Tuning a minibinder against calcium and integrin-binding family member 2

A tyrosine among largely hydrophobic helices marks the binding site on the target, calcium and integrin-binding family member 2. Nearby lie an asparagine-bearing loop and several glutamates. All structures and outcomes here come from computation, and none has been checked by experiment.

Target sequence: VMLHGRYHEMAPNVVPMDYTKDPDVKLPMQLIINMPELKENPFKERIVESFSEDGEGSLSFNDFVDMFSVLSEMAPRELKAIYAFKIYDFNTDNFICKADLEKTLNKLTREELTAEEITLVCEKVIEEADMDGDGKLGFADFENMISKAPDFLSTFHIRI

Starting binder: GEEERKQFFKKTIREILSEAEKAPKNEKVYYIMALMMIGIVVSDKEVLKLLRRVIKKIIKLMQ

The binder has three helices. In the starting model, helix 2 lies against target Tyr88 and its nonpolar surroundings, helix 3 runs past target Leu108 and Glu112, and helix 1 makes lighter contact. Each candidate carries one or more replacements in the binder and is compared with the reference, the best design up to that point.

1. How does Val29Asp + Lys45Tyr + Ile55His fare? It ranks far worse. In the reference, Val29 of helix 2 rests on target Lys124, Val125 and Met145, while in helix 3 Lys45 pairs with target Glu40 and Ile55 touches target Leu108. The candidate yields no reliable bound arrangement, so its contacts are unknown. Burying a charge at position 29 is one plausible cost.

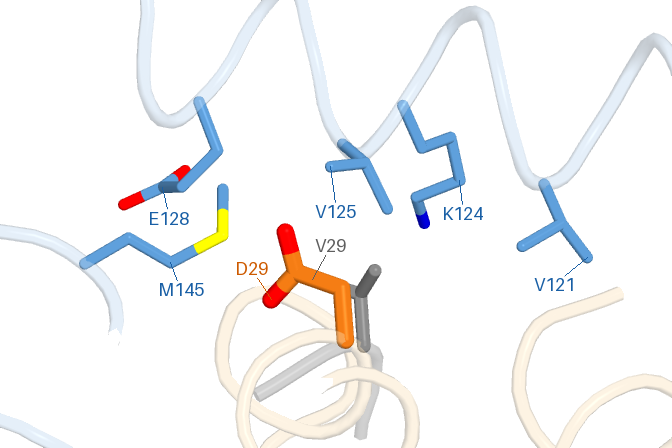
Val29Asp near target Lys124, Val125 and Met145, with the old side chain gray, the new one orange and target residues blue. Here and below, any dashes link polar atoms that lie close in one sampled model; the description keeps to bonds found in a majority of the models.

2. What follows from Tyr30Ala + Ile59Leu? Predicted affinity decreases. Alanine in helix 2 gives up the tyrosine's hydrogen bond to target Glu128. Leucine in helix 3 trades target Leu113 for Leu120, and binder Lys56 loses its salt bridge to target Glu112. Either polar loss could matter.

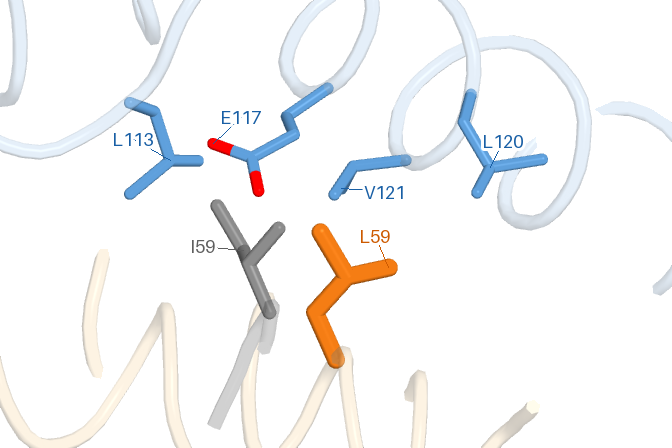
Ile59Leu with target Leu113, Glu117, Leu120 and Val121.

3. What does Ile55Thr do alone? The calculation favors it, and it becomes the reference. Threonine keeps the contact with target Leu108 and adds Thr109, while the backbone of binder Gly39 gains a hydrogen bond to target Asn41. A smaller, partly polar side chain may let helix 3 settle more comfortably, although binder Met36 loses some packing.

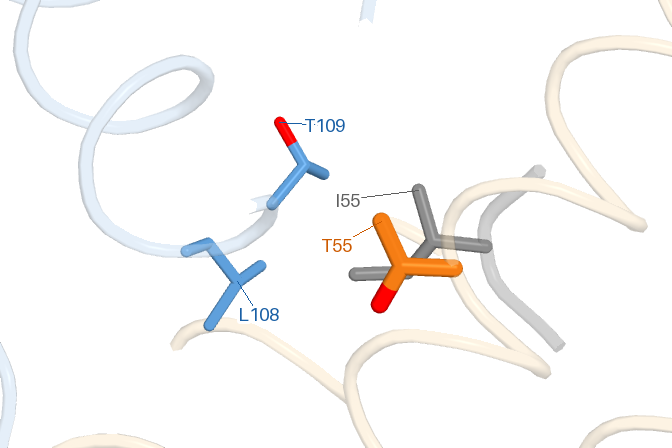
Ile55Thr with target Leu108 and Thr109.

4. Where does Thr55His + Lys56Tyr + Gln63Lys rank? Far below the reference. Histidine touches the same target residues as threonine, but Tyr56 forfeits the salt bridge to target Glu112, and the bond from binder Gly39 disappears. A new salt bridge from terminal Lys63 to target Glu117 does not rescue the design. Two added rings may crowd helix 3.

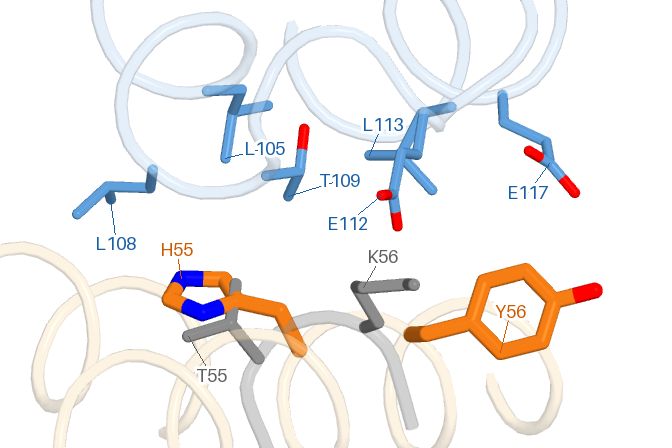
Thr55His and Lys56Tyr with target Leu108, Thr109, Glu112 and Leu113.

5. Does Met33Ser + Val41Ile change anything? The pair is predicted to be harmless, ranking about level. In helix 2, Met33 covers target Val125, Phe142, Met145 and Ile146, of which serine retains only Met145. Ile41 packs against target Leu71 and Lys80, which valine only grazes, so a gain may offset a loss.

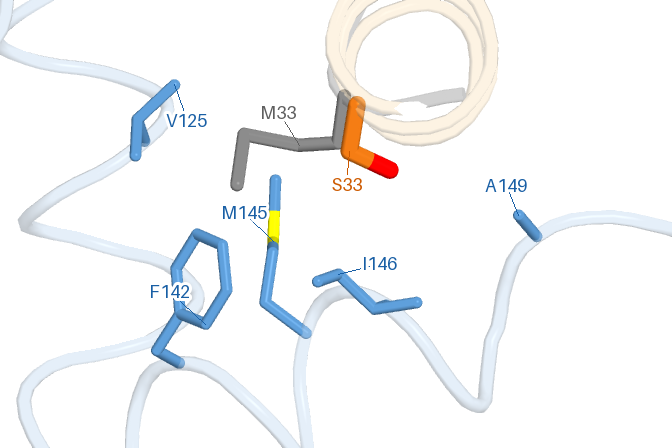
Met33Ser with target Val125, Phe142, Met145 and Ile146.

6. What is the effect of Leu48Lys? It is predicted to weaken binding. Leucine in helix 3 lies against target Glu40 and Pro42. Lysine keeps Pro42 and hydrogen-bonds to the Glu40 backbone, but binder Gly39 and Val42 lose their backbone bonds to target Asn41. The new bond may come at the price of disturbing that target loop.

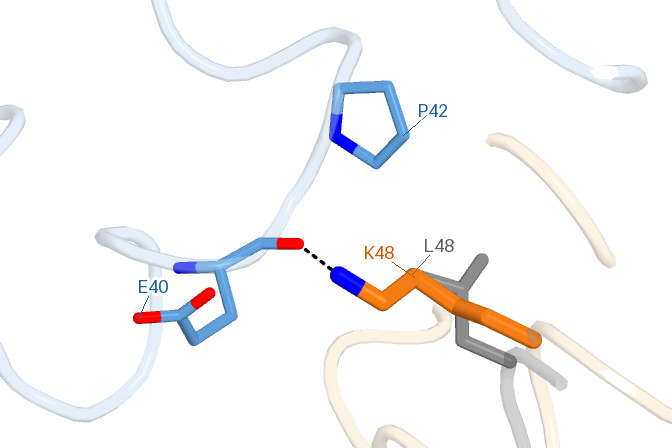
Leu48Lys with target Glu40 and Pro42.

7. And Met33Tyr? Predicted affinity is essentially unchanged. The ring keeps target Val125 and Met145, exchanges Phe142 and Ile146 for Ala149, and hydrogen-bonds to Glu128. Together with the serine candidate, this suggests that position 33 is tolerant despite its extensive packing.

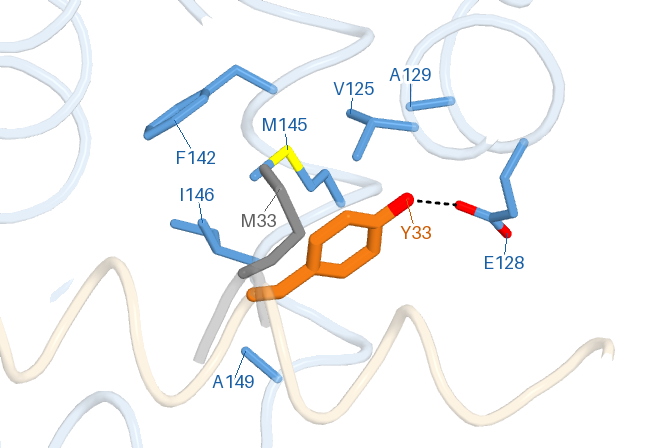
Met33Tyr with target Val125, Glu128, Met145 and Ala149.

8. How is Gly39Leu + Leu51Tyr judged? It is disfavored by the calculation. Leu39 in helix 2 adds packing on target Pro42, Phe43 and Leu108, while Tyr51 in helix 3 stays on Leu108. However, binder Ile40 loses its bond to target Asn41 and its contact with target Tyr88. The extra bulk probably displaces a well-seated neighbor.

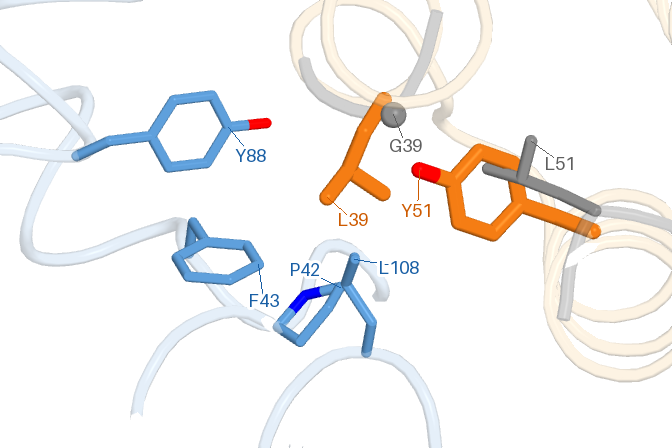
Gly39Leu and Leu51Tyr with target Pro42, Phe43, Tyr88 and Leu108.

9. What comes of Phe8His + Leu48Phe + Arg52Asn? The candidate ranks worse. His8 in helix 1 hydrogen-bonds to target Ser154, and Asn52 bonds to the target Thr109 backbone while removing a like-charge pairing with target Arg110. Yet as Phe48 reaches target Leu108, binder Leu51 and Thr55 lose it, which may outweigh those gains.

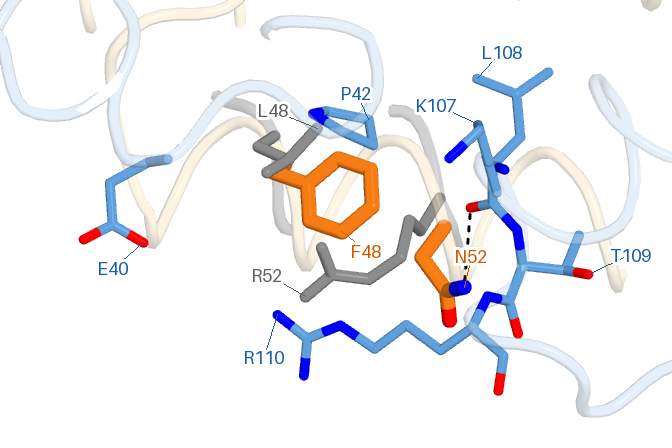
Arg52Asn and Leu48Phe with target Pro42, Leu108, Thr109 and Arg110.

10. What about Ile16Asn + Tyr30Phe? Together they are predicted to be harmful. Asparagine in helix 1 abandons isoleucine's nonpolar contact with target Phe152. Phenylalanine packs as tyrosine does but lacks the hydroxyl that bonds to target Glu128. That loss recalls candidate 2, though neither candidate isolates it.

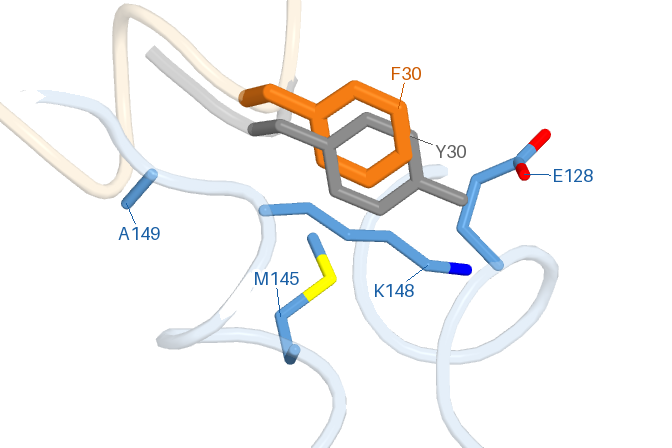
Tyr30Phe with target Glu128, Met145 and Lys148.

11. How does the calculation treat Ile40Val + Lys56Arg + Met62Tyr? Predicted affinity decreases sharply. Val40, late in helix 2, leaves target Ala84 for Ile47, Ile87 and Phe156 while keeping Tyr88. Arg56 preserves the salt bridge, but Tyr62 in helix 3 loses target Val121. Binder Met37 also leaves Ala84, suggesting a shifted fit that no single replacement can be blamed for.

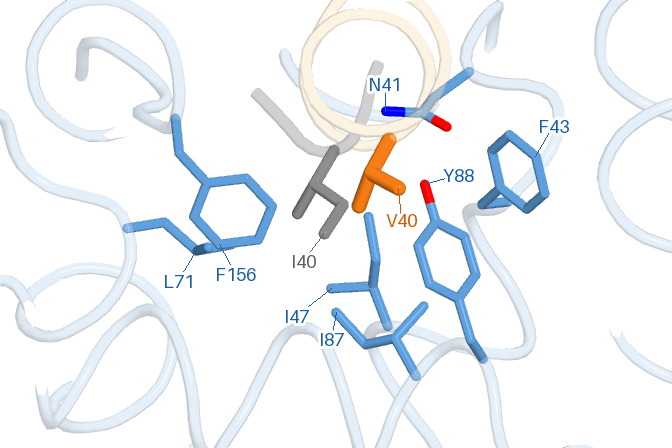
Ile40Val with target Asn41, Ile47, Ile87, Tyr88 and Phe156.

12. Does Lys45Ala + Leu48His matter? It ranks about the same as the reference. Alanine still touches target Glu40, and histidine keeps target Pro42 while releasing Glu40. The beginning of helix 3 apparently needs neither this lysine's charge nor this particular leucine.

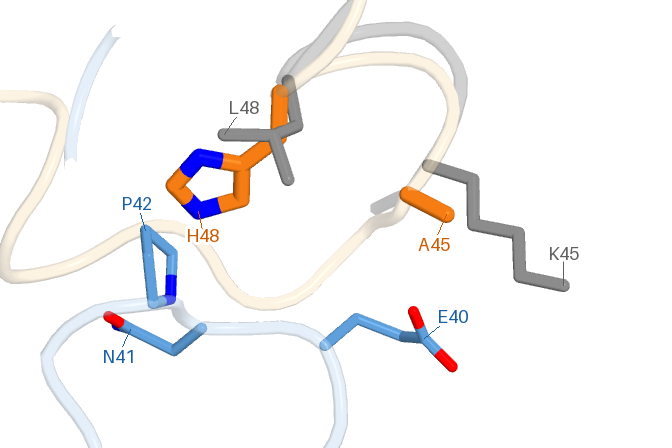
Leu48His and Lys45Ala with target Glu40, Asn41 and Pro42.

13. What happens with Ala34Val + Met36Glu + Arg52Lys? The set is strongly disfavored by the calculation. In helix 2, Val34 packs more closely on target Ala149 and Phe152, while Glu36 loses methionine's packing and backbone bond with target Tyr88. Its carboxylate lies beside target Leu105 and Leu108, probably a costly place for charge. Lys52 loses target Leu108 and remains near positive Arg110.

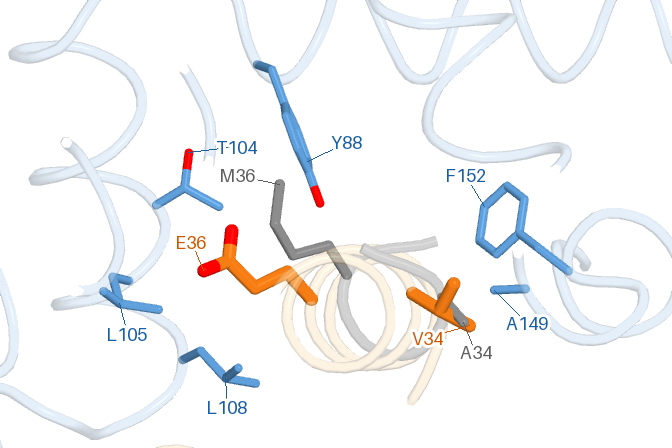
Met36Glu and Ala34Val with target Tyr88, Leu105, Leu108, Ala149 and Phe152.

14. What results from Ile40Leu + Ile59Val? The pair is predicted to strengthen binding and becomes the reference. Leu40 keeps the backbone bond to target Asn41 and the packing on Ala84 and Tyr88, and adds Ile87. Val59 retains target Leu113, Glu117 and Val121. Leucine may fill its hydrophobic pocket better, but the two effects cannot be separated.

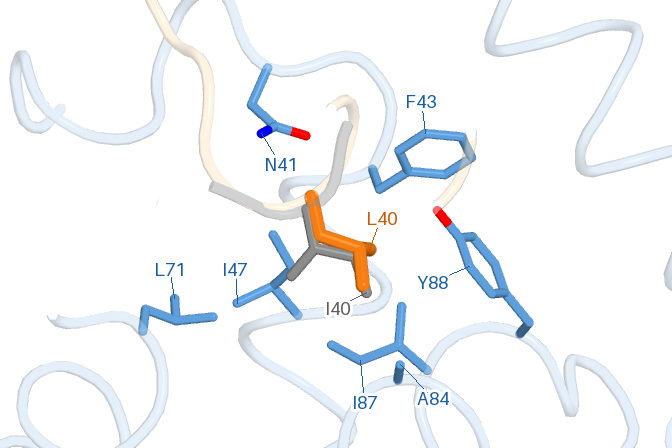
Ile40Leu with target Asn41, Ala84, Ile87 and Tyr88.

15. Is Asn26Asp of any consequence? It is predicted to be neutral. Both side chains, early in helix 2, only brush target Lys124 and Glu128, so the added charge presumably finds no firm partner.

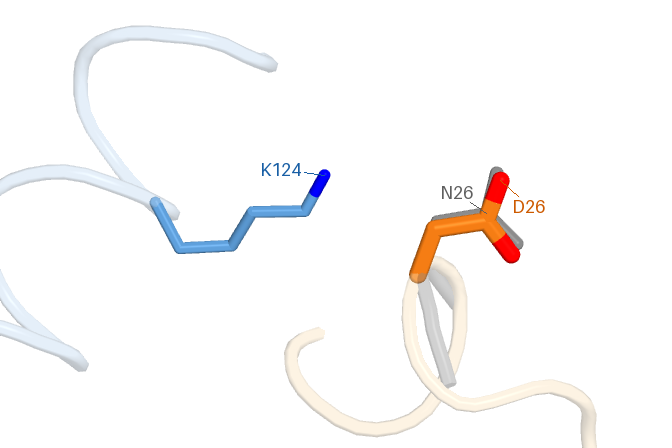
Asn26Asp with target Lys124.

16. How does Lys10Leu + Asn26Asp + Asp44Asn compare? The ranking hardly moves. Position 10 in helix 1 and position 44 in a loop have no lasting target contact before or after, and position 26 stays marginal. Binder Tyr30 loses packing on target Glu128 without evident cost.

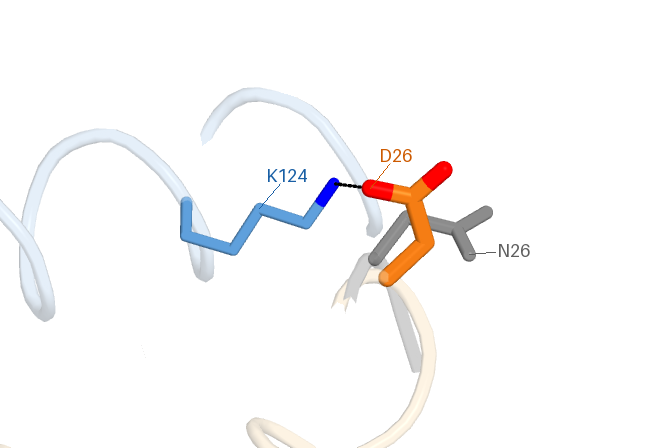
Asn26Asp with target Lys124.

17. Where does Glu2Arg + Glu4Asp + Leu48Ala land? It ranks better and becomes the reference. In helix 1, position 2 stays clear of the target and Asp4 gives up a faint touch on target Ile160. Ala48 releases target Pro42 and only grazes Glu40. With no contact gained, the contacts do not explain the improvement.

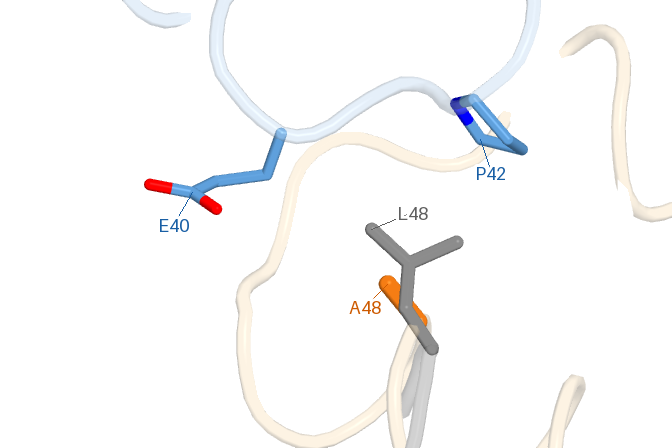
Leu48Ala with target Glu40 and Pro42.

18. What does Glu15Asn bring? Predicted affinity stays about level. Neither side chain, in helix 1, holds a persistent target contact. Binder Phe8 and Phe9 pick up target Phe156 and binder Met33 loses target Ile146, with no net effect.

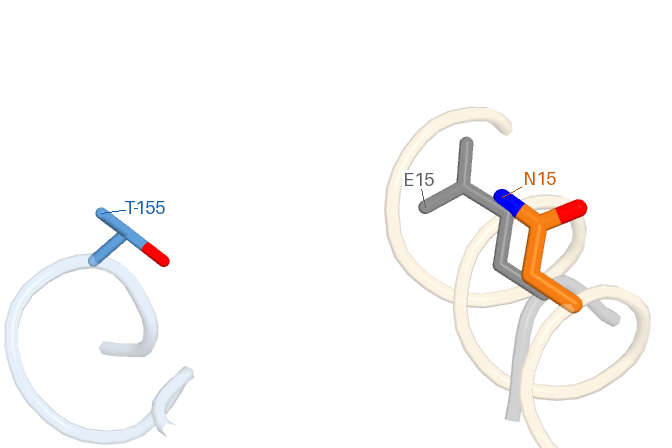
Glu15Asn with target Thr155.

The best design is candidate 17, carrying Glu2Arg + Glu4Asp + Ile40Leu + Leu48Ala + Ile55Thr + Ile59Val. It ranks far better than the start, and its interface is predicted with confidence.

Final binder: GREDRKQFFKKTIREILSEAEKAPKNEKVYYIMALMMIGLVVSDKEVAKLLRRVTKKIVKLMQ

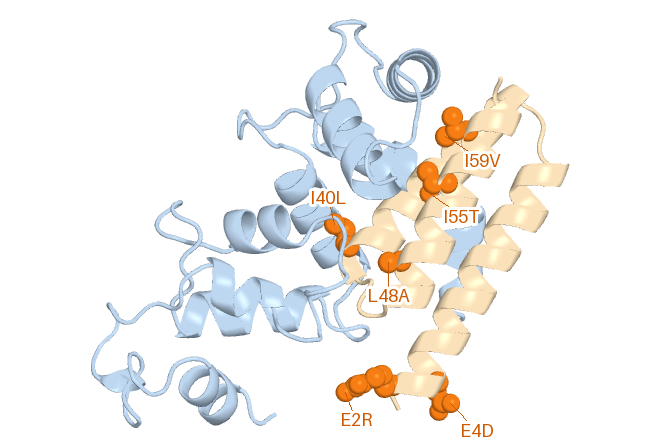
The final complex, with the target pale blue, the binder pale orange and side chains that differ from the start as orange spheres.

The predictions favor a largely nonpolar helix 2 at the center of the interface. Binder Met36, Met37 and Leu40 cover the target surface around Ala84, Ile87 and Tyr88, and Val29 rests on target Val125 and Met145. Polar contacts frame this core: binder Tyr30 bonds to target Glu128, the backbone at binder positions 39, 40 and 42 bonds to target Asn41, and binder Lys56 pairs with target Glu112. Along helix 3, compact side chains are favored, with threonine at 55 supported by a lone replacement, and alanine at 48 and valine at 59 only in combination. Positions 15, 26, 33 and 45 appear forgiving.

The calculations argue against lysine at 48. Less certainly, because these replacements come in groups, they argue against acidic residues at 29 or 36, added bulk at 39, 51 or 55, valine at 40, and removal of the Tyr30 hydroxyl. A new hydrogen bond or salt bridge is not enough to raise predicted affinity when it costs the hold on target Asn41 or the surrounding hydrophobic packing.